# Designing a nanobody against PilT

The target is the twitching motility protein PilT from Campylobacterales.

Target sequence, which may cover just one domain: MKFKTALMGLLFGFSSLYAKSYYVEAGEMFNVEPQLLWAIAKTESNFDIKALNKNKNGTYDIGIMQINSIHLPELKEKYNIEQEDLYNPRVNIHIGAMILKRCLNKHEGNLVNGVTCYNGRIKDNPYGKKVLEELSLALETYNAKENSSVAQRSN

Starting nanobody, numbered sequentially rather than by an antibody scheme: QVQLQESGGGLEQAGDSLRLSCAASGLTSNYFRMGWFRQAPGKEREFVAYIQDLAGKTYYTNSVKGRFTISRDNAKNTVYLQMNSLKPEDTAVYYCARSSDLYTGVEEEDYDYWGQGTQVTVSS

Co-folded model of the target and the binder:
Amino acid sequence: MKFKTALMGLLFGFSSLYAKSYYVEAGEMFNVEPQLLWAIAKTESNFDIKALNKNKNGTYDIGIMQINSIHLPELKEKYNIEQEDLYNPRVNIHIGAMILKRCLNKHEGNLVNGVTCYNGRIKDNPYGKKVLEELSLALETYNAKENSSVAQRSN
Amino acid sequence: QVQLQESGGGLEQAGDSLRLSCAASGLTSNYFRMGWFRQAPGKEREFVAYIQDLAGKTYYTNSVKGRFTISRDNAKNTVYLQMNSLKPEDTAVYYCARSSDLYTGVEEEDYDYWGQGTQVTVSS
């Protein structure tokens, strides 16, 4: 759809091409929009692959998509993935996509709640709106550049 | 269609080394787990090793751990099995196998695609 085309252009236009292709790889694997994965990574860590943030409940969030440590037992048992692996952006983005897919399935038909689920509880949580605003802003910037290029050619 | 082709099998003496290759074609992505199985005459096919695509993690059955090394070349979609300190009990047909699932497993049922096999014979 339009999101894929516009965001693919933005992803290719930035440095860190490998990180951009990881969003496409993970999106294909888990059937989620690559642009949404990108927006979560920007919102969660501003693309900091080494991010580590402690939470009040004793858990912590790891890497570019801020994977919560509550997932570590499952990741080790089922996928042989440990915390150290989550600092690899390819691993982190794929695991983030898996978690997002679970959330989207849980809230089928409600994209805002599905995205908010990635962060936590739905009630009184602006997270999903924040992520989707980041995505919308990125798409608006891309469209403005396209329109400016067309206007320059119409001399 | 996914196709797997093993190569590199042959006749070796105990203590020698051999490297098997498994070339994959028909893949639409890099999302796959590659493994090696082997079947000795009169025995059931048994797991040897796998490499998990996502994190590059490896796992080996106990009888080959420390002697065999699995690796991959992402650019060539090829997986290798370096077999050092070969023993007569390593004599078998070696099969490579692929799964498109992230789940790590050592059972035949965990793999979707199989090669035709390559014979490795190790004499005393």

Every structure and binding outcome here is a computed prediction, untested by experiment.

## Q52→M + L102→F

Q52→M + L102→F is a much poorer predicted binder than the starting nanobody, our first reference. In the reference, Q52 in the binder's CDR2 loop hydrogen-bonds to the backbone of target Y79, while L102 in CDR3 rests against target M29, F30 and Y79. Methionine cannot donate that hydrogen bond, which may matter, but the new design has no reliable pose and the two effects cannot be separated.

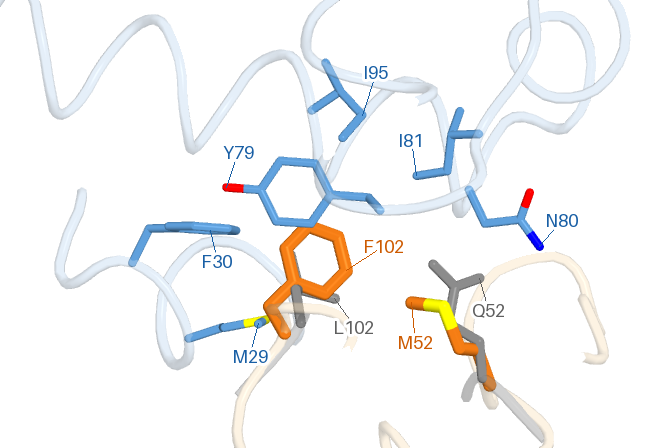
Binder substitutions L102→F and Q52→M near target M29, F30 and Y79, with old side chains in gray, new ones in orange and target residues in blue. Only one of the repeated predictions is pictured each time, with dashes for its possible hydrogen bonds; the text goes by what most predictions agree on, which may be fewer bonds.

## Y31→W + L54→N + L102→F

With Y31→W + L54→N + L102→F, the nanobody is predicted to bind far more weakly. Y31 in CDR1 normally lies against target E25, E28, M29 and H94, and L54 in CDR2 against target R90, V91 and H94. Tryptophan adds bulk, and asparagine puts a polar amide in place of a hydrophobic group. Either could be costly, as could F102, and no dependable complex emerges to tell them apart.

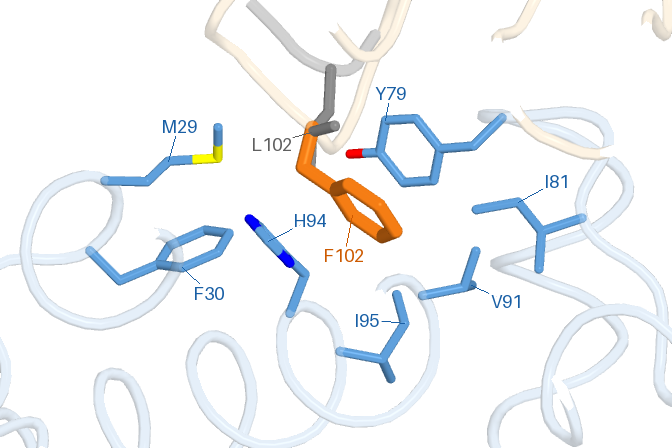
Binder L102→F beside target M29, F30, Y79 and I95.

## Y31→V + L54→T

Y31→V + L54→T makes a far poorer predicted binder. Both substitutions shorten binder side chains that meet target H94 and its neighbors. Lost packing is a plausible cause, though the new design's placement is too uncertain to show it.

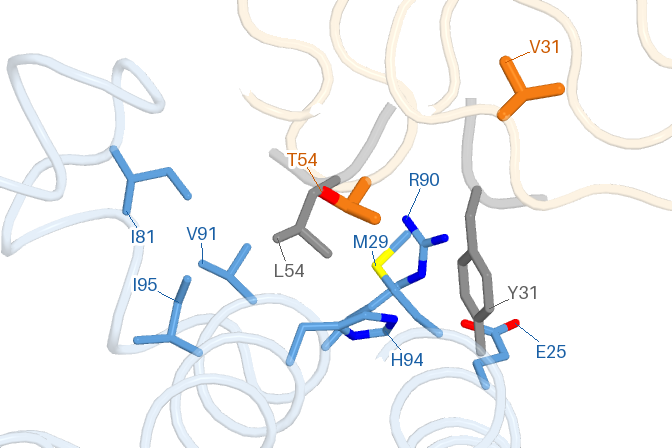
Binder L54→T and Y31→V, overlaid on the reference pose near target E25, M29, V91 and H94.

## Y50→T + Y103→S

The Y50→T + Y103→S design is predicted to bind much more weakly. In the reference, Y50 in CDR2 only grazes target N80, and Y103 in CDR3 leans on target K78. Trading both rings for small polar groups leaves no convincing pose, perhaps because they supply contact surface or support the loops.

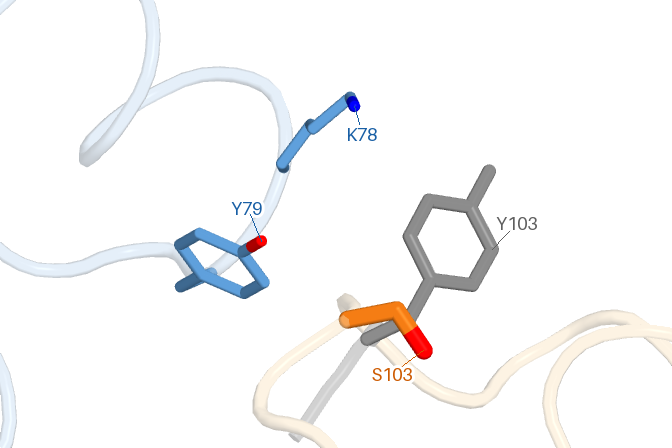
Binder Y103→S next to target K78 and Y79.

## Y31→P + L102→F

Y31→P + L102→F is a better predicted binder and becomes the reference. Binder P31 gives up tyrosine's hydrogen bond to the target E25 backbone and its contact with E28, but stays against E25, M29 and H94. Binder F102 keeps target M29, F30 and Y79 and also reaches I81 and I95, while binder T104 picks up target N80.

Proline may stiffen CDR1, and the phenyl ring may cover more of the hydrophobic patch, but neither can be credited alone. Evidently F102, present in two earlier losses, is tolerable in different company.

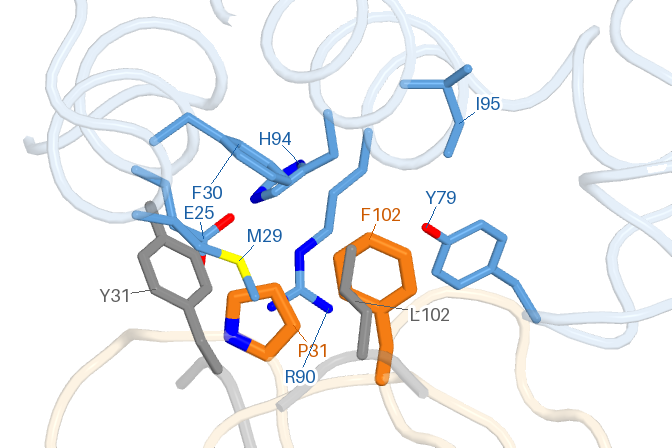
Binder Y31→P and L102→F among target E25, M29, F30, Y79, H94 and I95.

## L54→Y

On its own, L54→Y gives a far poorer predicted binder than the new reference. The binder's leucine nestles against target R90, V91 and H94, whereas the tyrosine design cannot be placed with confidence. A long, rigid ring may be too large for this spot.

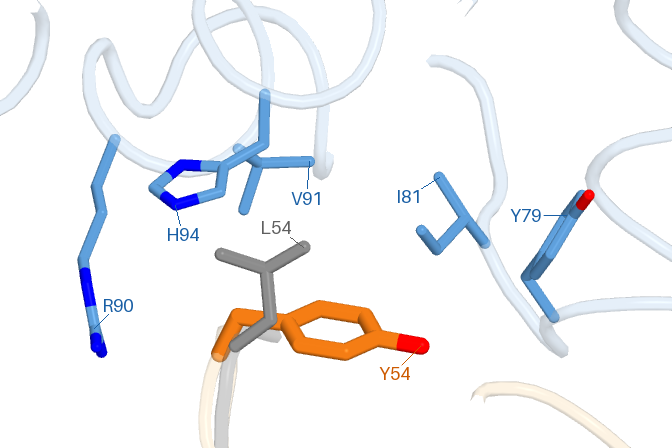
Binder L54→Y, superimposed on the reference pose by target R90, V91 and H94.

## L54→E

L54→E is predicted to bind much more weakly, and no trustworthy pose remains. Glutamate could in principle pair with target R90, but it also brings a charge next to hydrophobic V91. The site seems to favor leucine's nonpolar packing over a possible salt bridge.

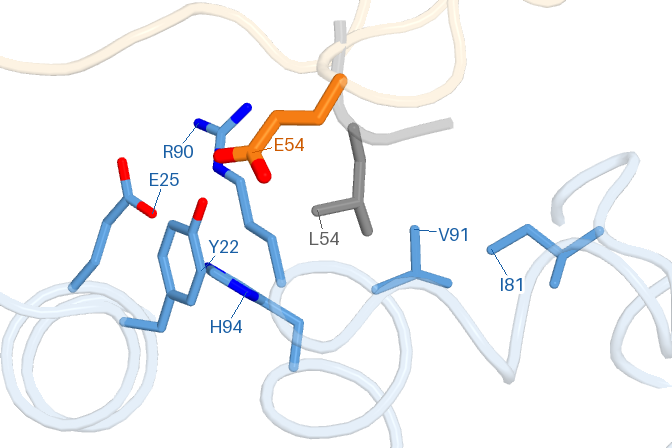
Binder L54→E, overlaid on the reference pose near target E25, R90, V91 and H94.

## N30→S + Y50→H + D101→W

Together, N30→S + Y50→H + D101→W produce a much poorer predicted binder. The original binder residues sit at the fringe: N30 in CDR1 brushes target E25, E28 and R90, Y50 brushes N80, and D101 in CDR3 brushes M29. Such light contacts do not explain the loss, and the new design has no clear binding position.

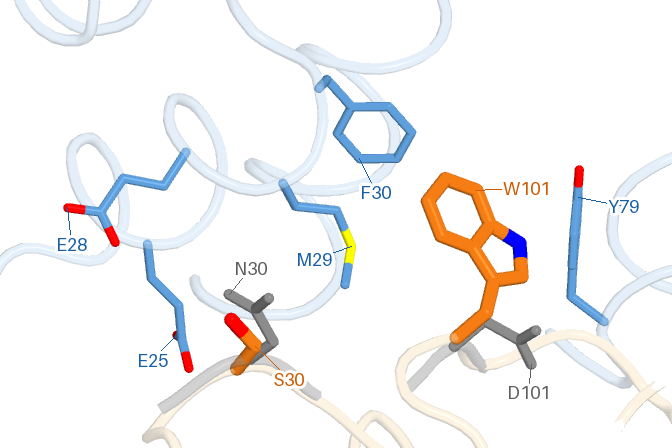
Binder D101→W and N30→S near target E25, E28 and M29.

## A55→G

With A55→G, predicted binding is far weaker. A55 in CDR2 sits against target D85, and the glycine design finds no reliable pose. Glycine removes a methyl group and frees the backbone, so the cost may come from lost packing, a floppier loop beside binder L54, or both.

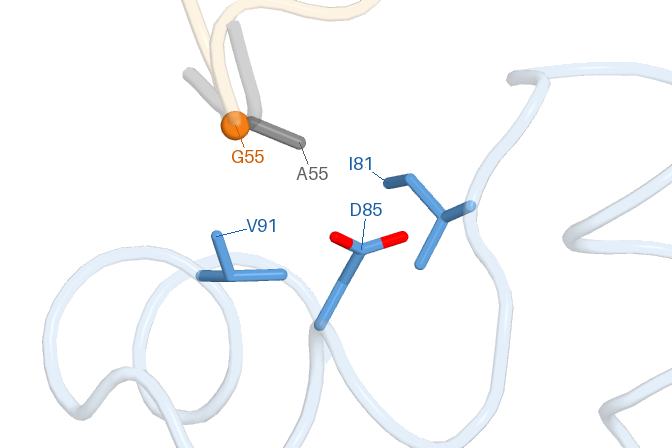
Binder A55→G beside target I81, D85 and V91.

## Y50→A

Y50→A is a poorer predicted binder. The binder's tyrosine only skims target N80, and alanine makes no lasting contact. Binder Y59 now meets N80, but T104 loses it, and F102 loses target I81 and I95. These wider changes suggest that Y50 helps position other interface residues.

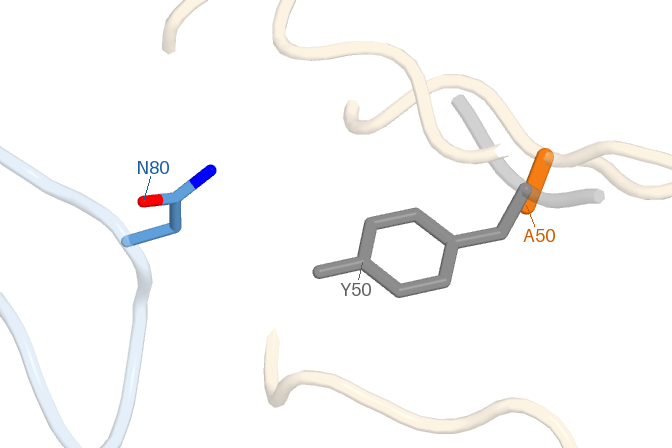
Binder Y50→A next to target N80.

## S29→V + A55→T

The S29→V + A55→T design is predicted to bind more weakly. S29 in CDR1 touches and hydrogen-bonds to target K20, whereas valine, with no hydroxyl, merely grazes E25 and E28. Binder T55 exchanges alanine's contact with target D85 for faint ones with I81 and V91.

Elsewhere, binder K57 gains a hydrogen bond to the target N80 backbone and Y103 gains packing against K78, while T104 loses packing against K78 and N80. The missing K20 bond may contribute, but neither substitution is isolated.

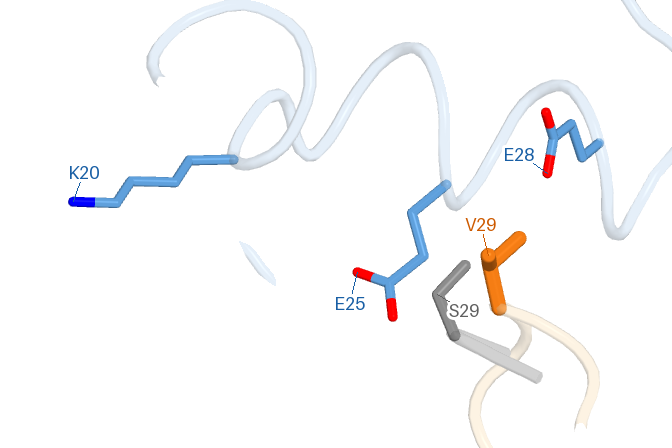
Binder S29→V near target K20, E25 and E28.

## Y103→E

Y103→E is predicted to bind more tightly, and joins P31 and F102 in the reference. The old and new binder residues both lie against target Y79, and binder F102 loses target I81, so the contacts do not explain the gain. A negative charge near target K78 might help, although no salt bridge appears.

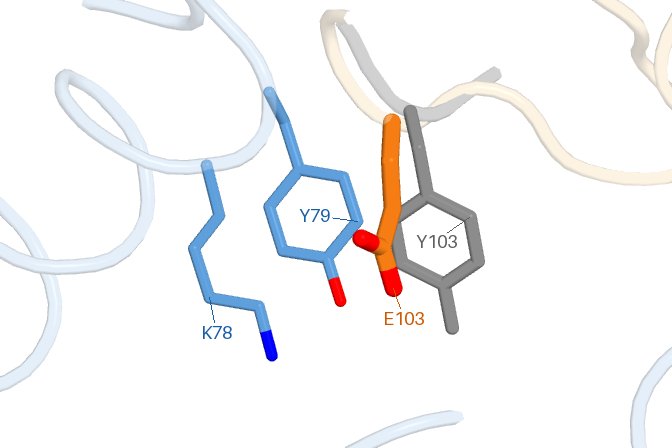
Binder Y103→E alongside target K78 and Y79.

## N30→P + A55→T + F102→I

N30→P + A55→T + F102→I yields a better predicted binder, and all three substitutions enter the reference. Binder position 30 shifts from target M29 to E25, and position 55 from D85 to I81. Binder I102 retains target M29, F30 and Y79 but lets go of I95, so an aromatic ring is not essential here.

The binder's D53 backbone gains a hydrogen bond to target R90, and K57 trades packing against N80 for a bond to its backbone. Less favorably, binder Q52 loses its bond to target Y79, and framework R72 approaches the likewise positive R90. Adjacent prolines may steady CDR1 while threonine reseats CDR2, but their separate shares are unknown.

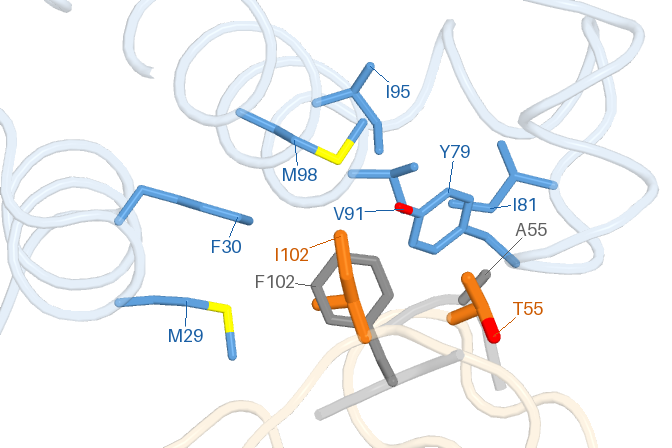
Binder F102→I and A55→T among target M29, F30, Y79 and I81.

## L54→T

Against this reference, L54→T is a far poorer predicted binder. Leucine's fit against target R90, V91 and H94 gives way to an uncertain pose. This time the substitution stands alone, and threonine is probably too short or too polar to take leucine's place.

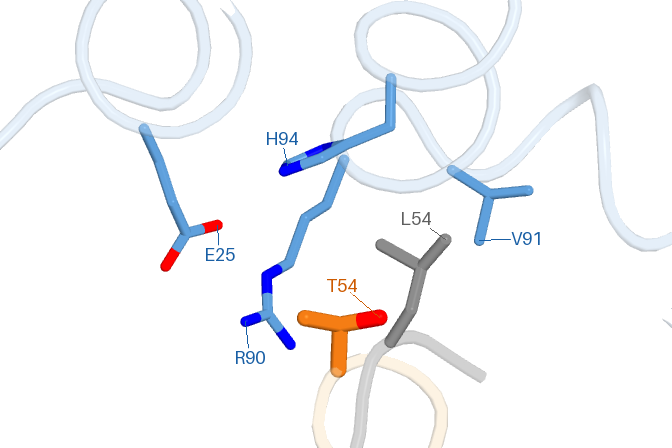
Binder L54→T, superimposed on the reference pose by target R90, V91 and H94.

## P31→Q + E103→R

P31→Q + E103→R is predicted to bind far more weakly. Binder Q31 holds no steady contact where proline met target E25, M29 and H94, and binder I102 loses target F30. R103 still rests on target Y79. The lost CDR1 packing is a likely contributor, but reversing the charge near target K78 could also hurt.

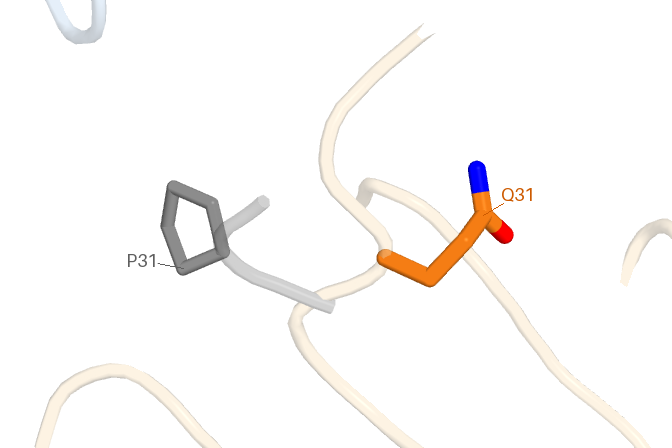
Binder P31→Q, with the old binder overlaid on the new pose and no target residue close enough to draw.

## T55→G + K57→H + E103→Q

A much poorer predicted binder results from T55→G + K57→H + E103→Q. In the reference, K57 in CDR2 forms a salt bridge with target D85 and bonds to the N80 backbone, which a shorter, mostly neutral histidine is unlikely to match. The binder also loses the side chain touching target I81 and the negative charge beside Y79. With no dependable pose, any of these could be responsible.

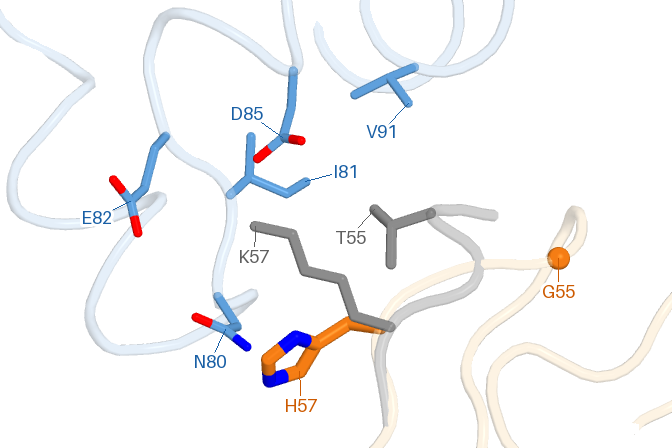
Binder K57→H and T55→G, overlaid on the reference pose near target N80, I81 and D85.

## T55→A

The reversion T55→A is predicted to bind more weakly. Threonine sits against target I81, while alanine only brushes I81, D85 and V91. Binder K57 slips from hydrogen bonding to simple contact with target N80, and I102 loses target F30. This isolates a benefit of T55 in the current reference, probably from filling space and positioning CDR2.

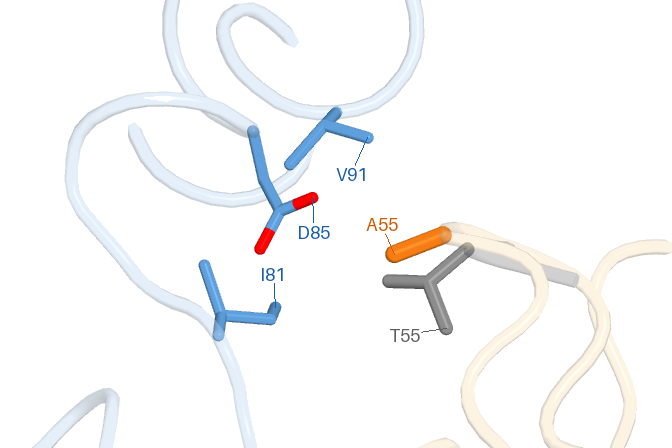
Binder T55→A beside target I81, D85 and V91.

## T55→S + S100→T

T55→S + S100→T is a much poorer predicted binder, with no well-defined pose. Serine keeps threonine's hydroxyl but lacks its methyl, which may matter against target I81. However, S100 in CDR3, which lightly touches target M29, gains bulk at the same time, so the cause remains open.

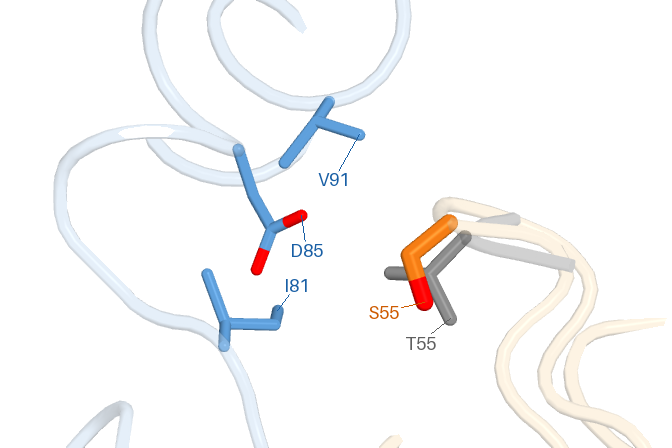
Binder T55→S near target I81, D85 and V91.

## The final design

The best design carries N30→P + Y31→P + A55→T + L102→I + Y103→E and is predicted to bind far more tightly than the starting nanobody.

Final sequence: QVQLQESGGGLEQAGDSLRLSCAASGLTSPPFRMGWFRQAPGKEREFVAYIQDLTGKTYYTNSVKGRFTISRDNAKNTVYLQMNSLKPEDTAVYYCARSSDIETGVEEEDYDYWGQGTQVTVSS

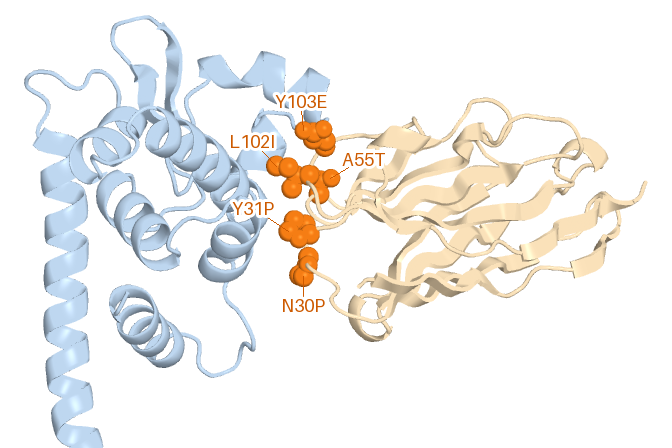
The final complex, with PilT in pale blue, the nanobody in pale orange and side chains that differ from the start as orange spheres.

## What PilT wants from a binder

In CDR2, the predictions favor leucine at 54 against target R90, V91 and H94, and threonine at 55 against I81. Salt bridges flank them, from binder D53 to target R90 and from binder K57 to target D85, although neither is tested alone.

In CDR1, they favor compact prolines at 30 and 31, both against target E25, with P31 also meeting M29 and H94. Each arrives alongside other substitutions, so its own contribution is less certain.

In CDR3, they favor a hydrophobic residue at 102 over target M29, F30 and Y79, and glutamate rather than tyrosine at 103. The unchanged T104 hydrogen-bonds to the backbone of target K78.

The predictions argue against polar, charged or bulky replacements for L54, shrinking position 55, especially to glycine, and trimming Y50, which seems to matter despite scarcely meeting the target.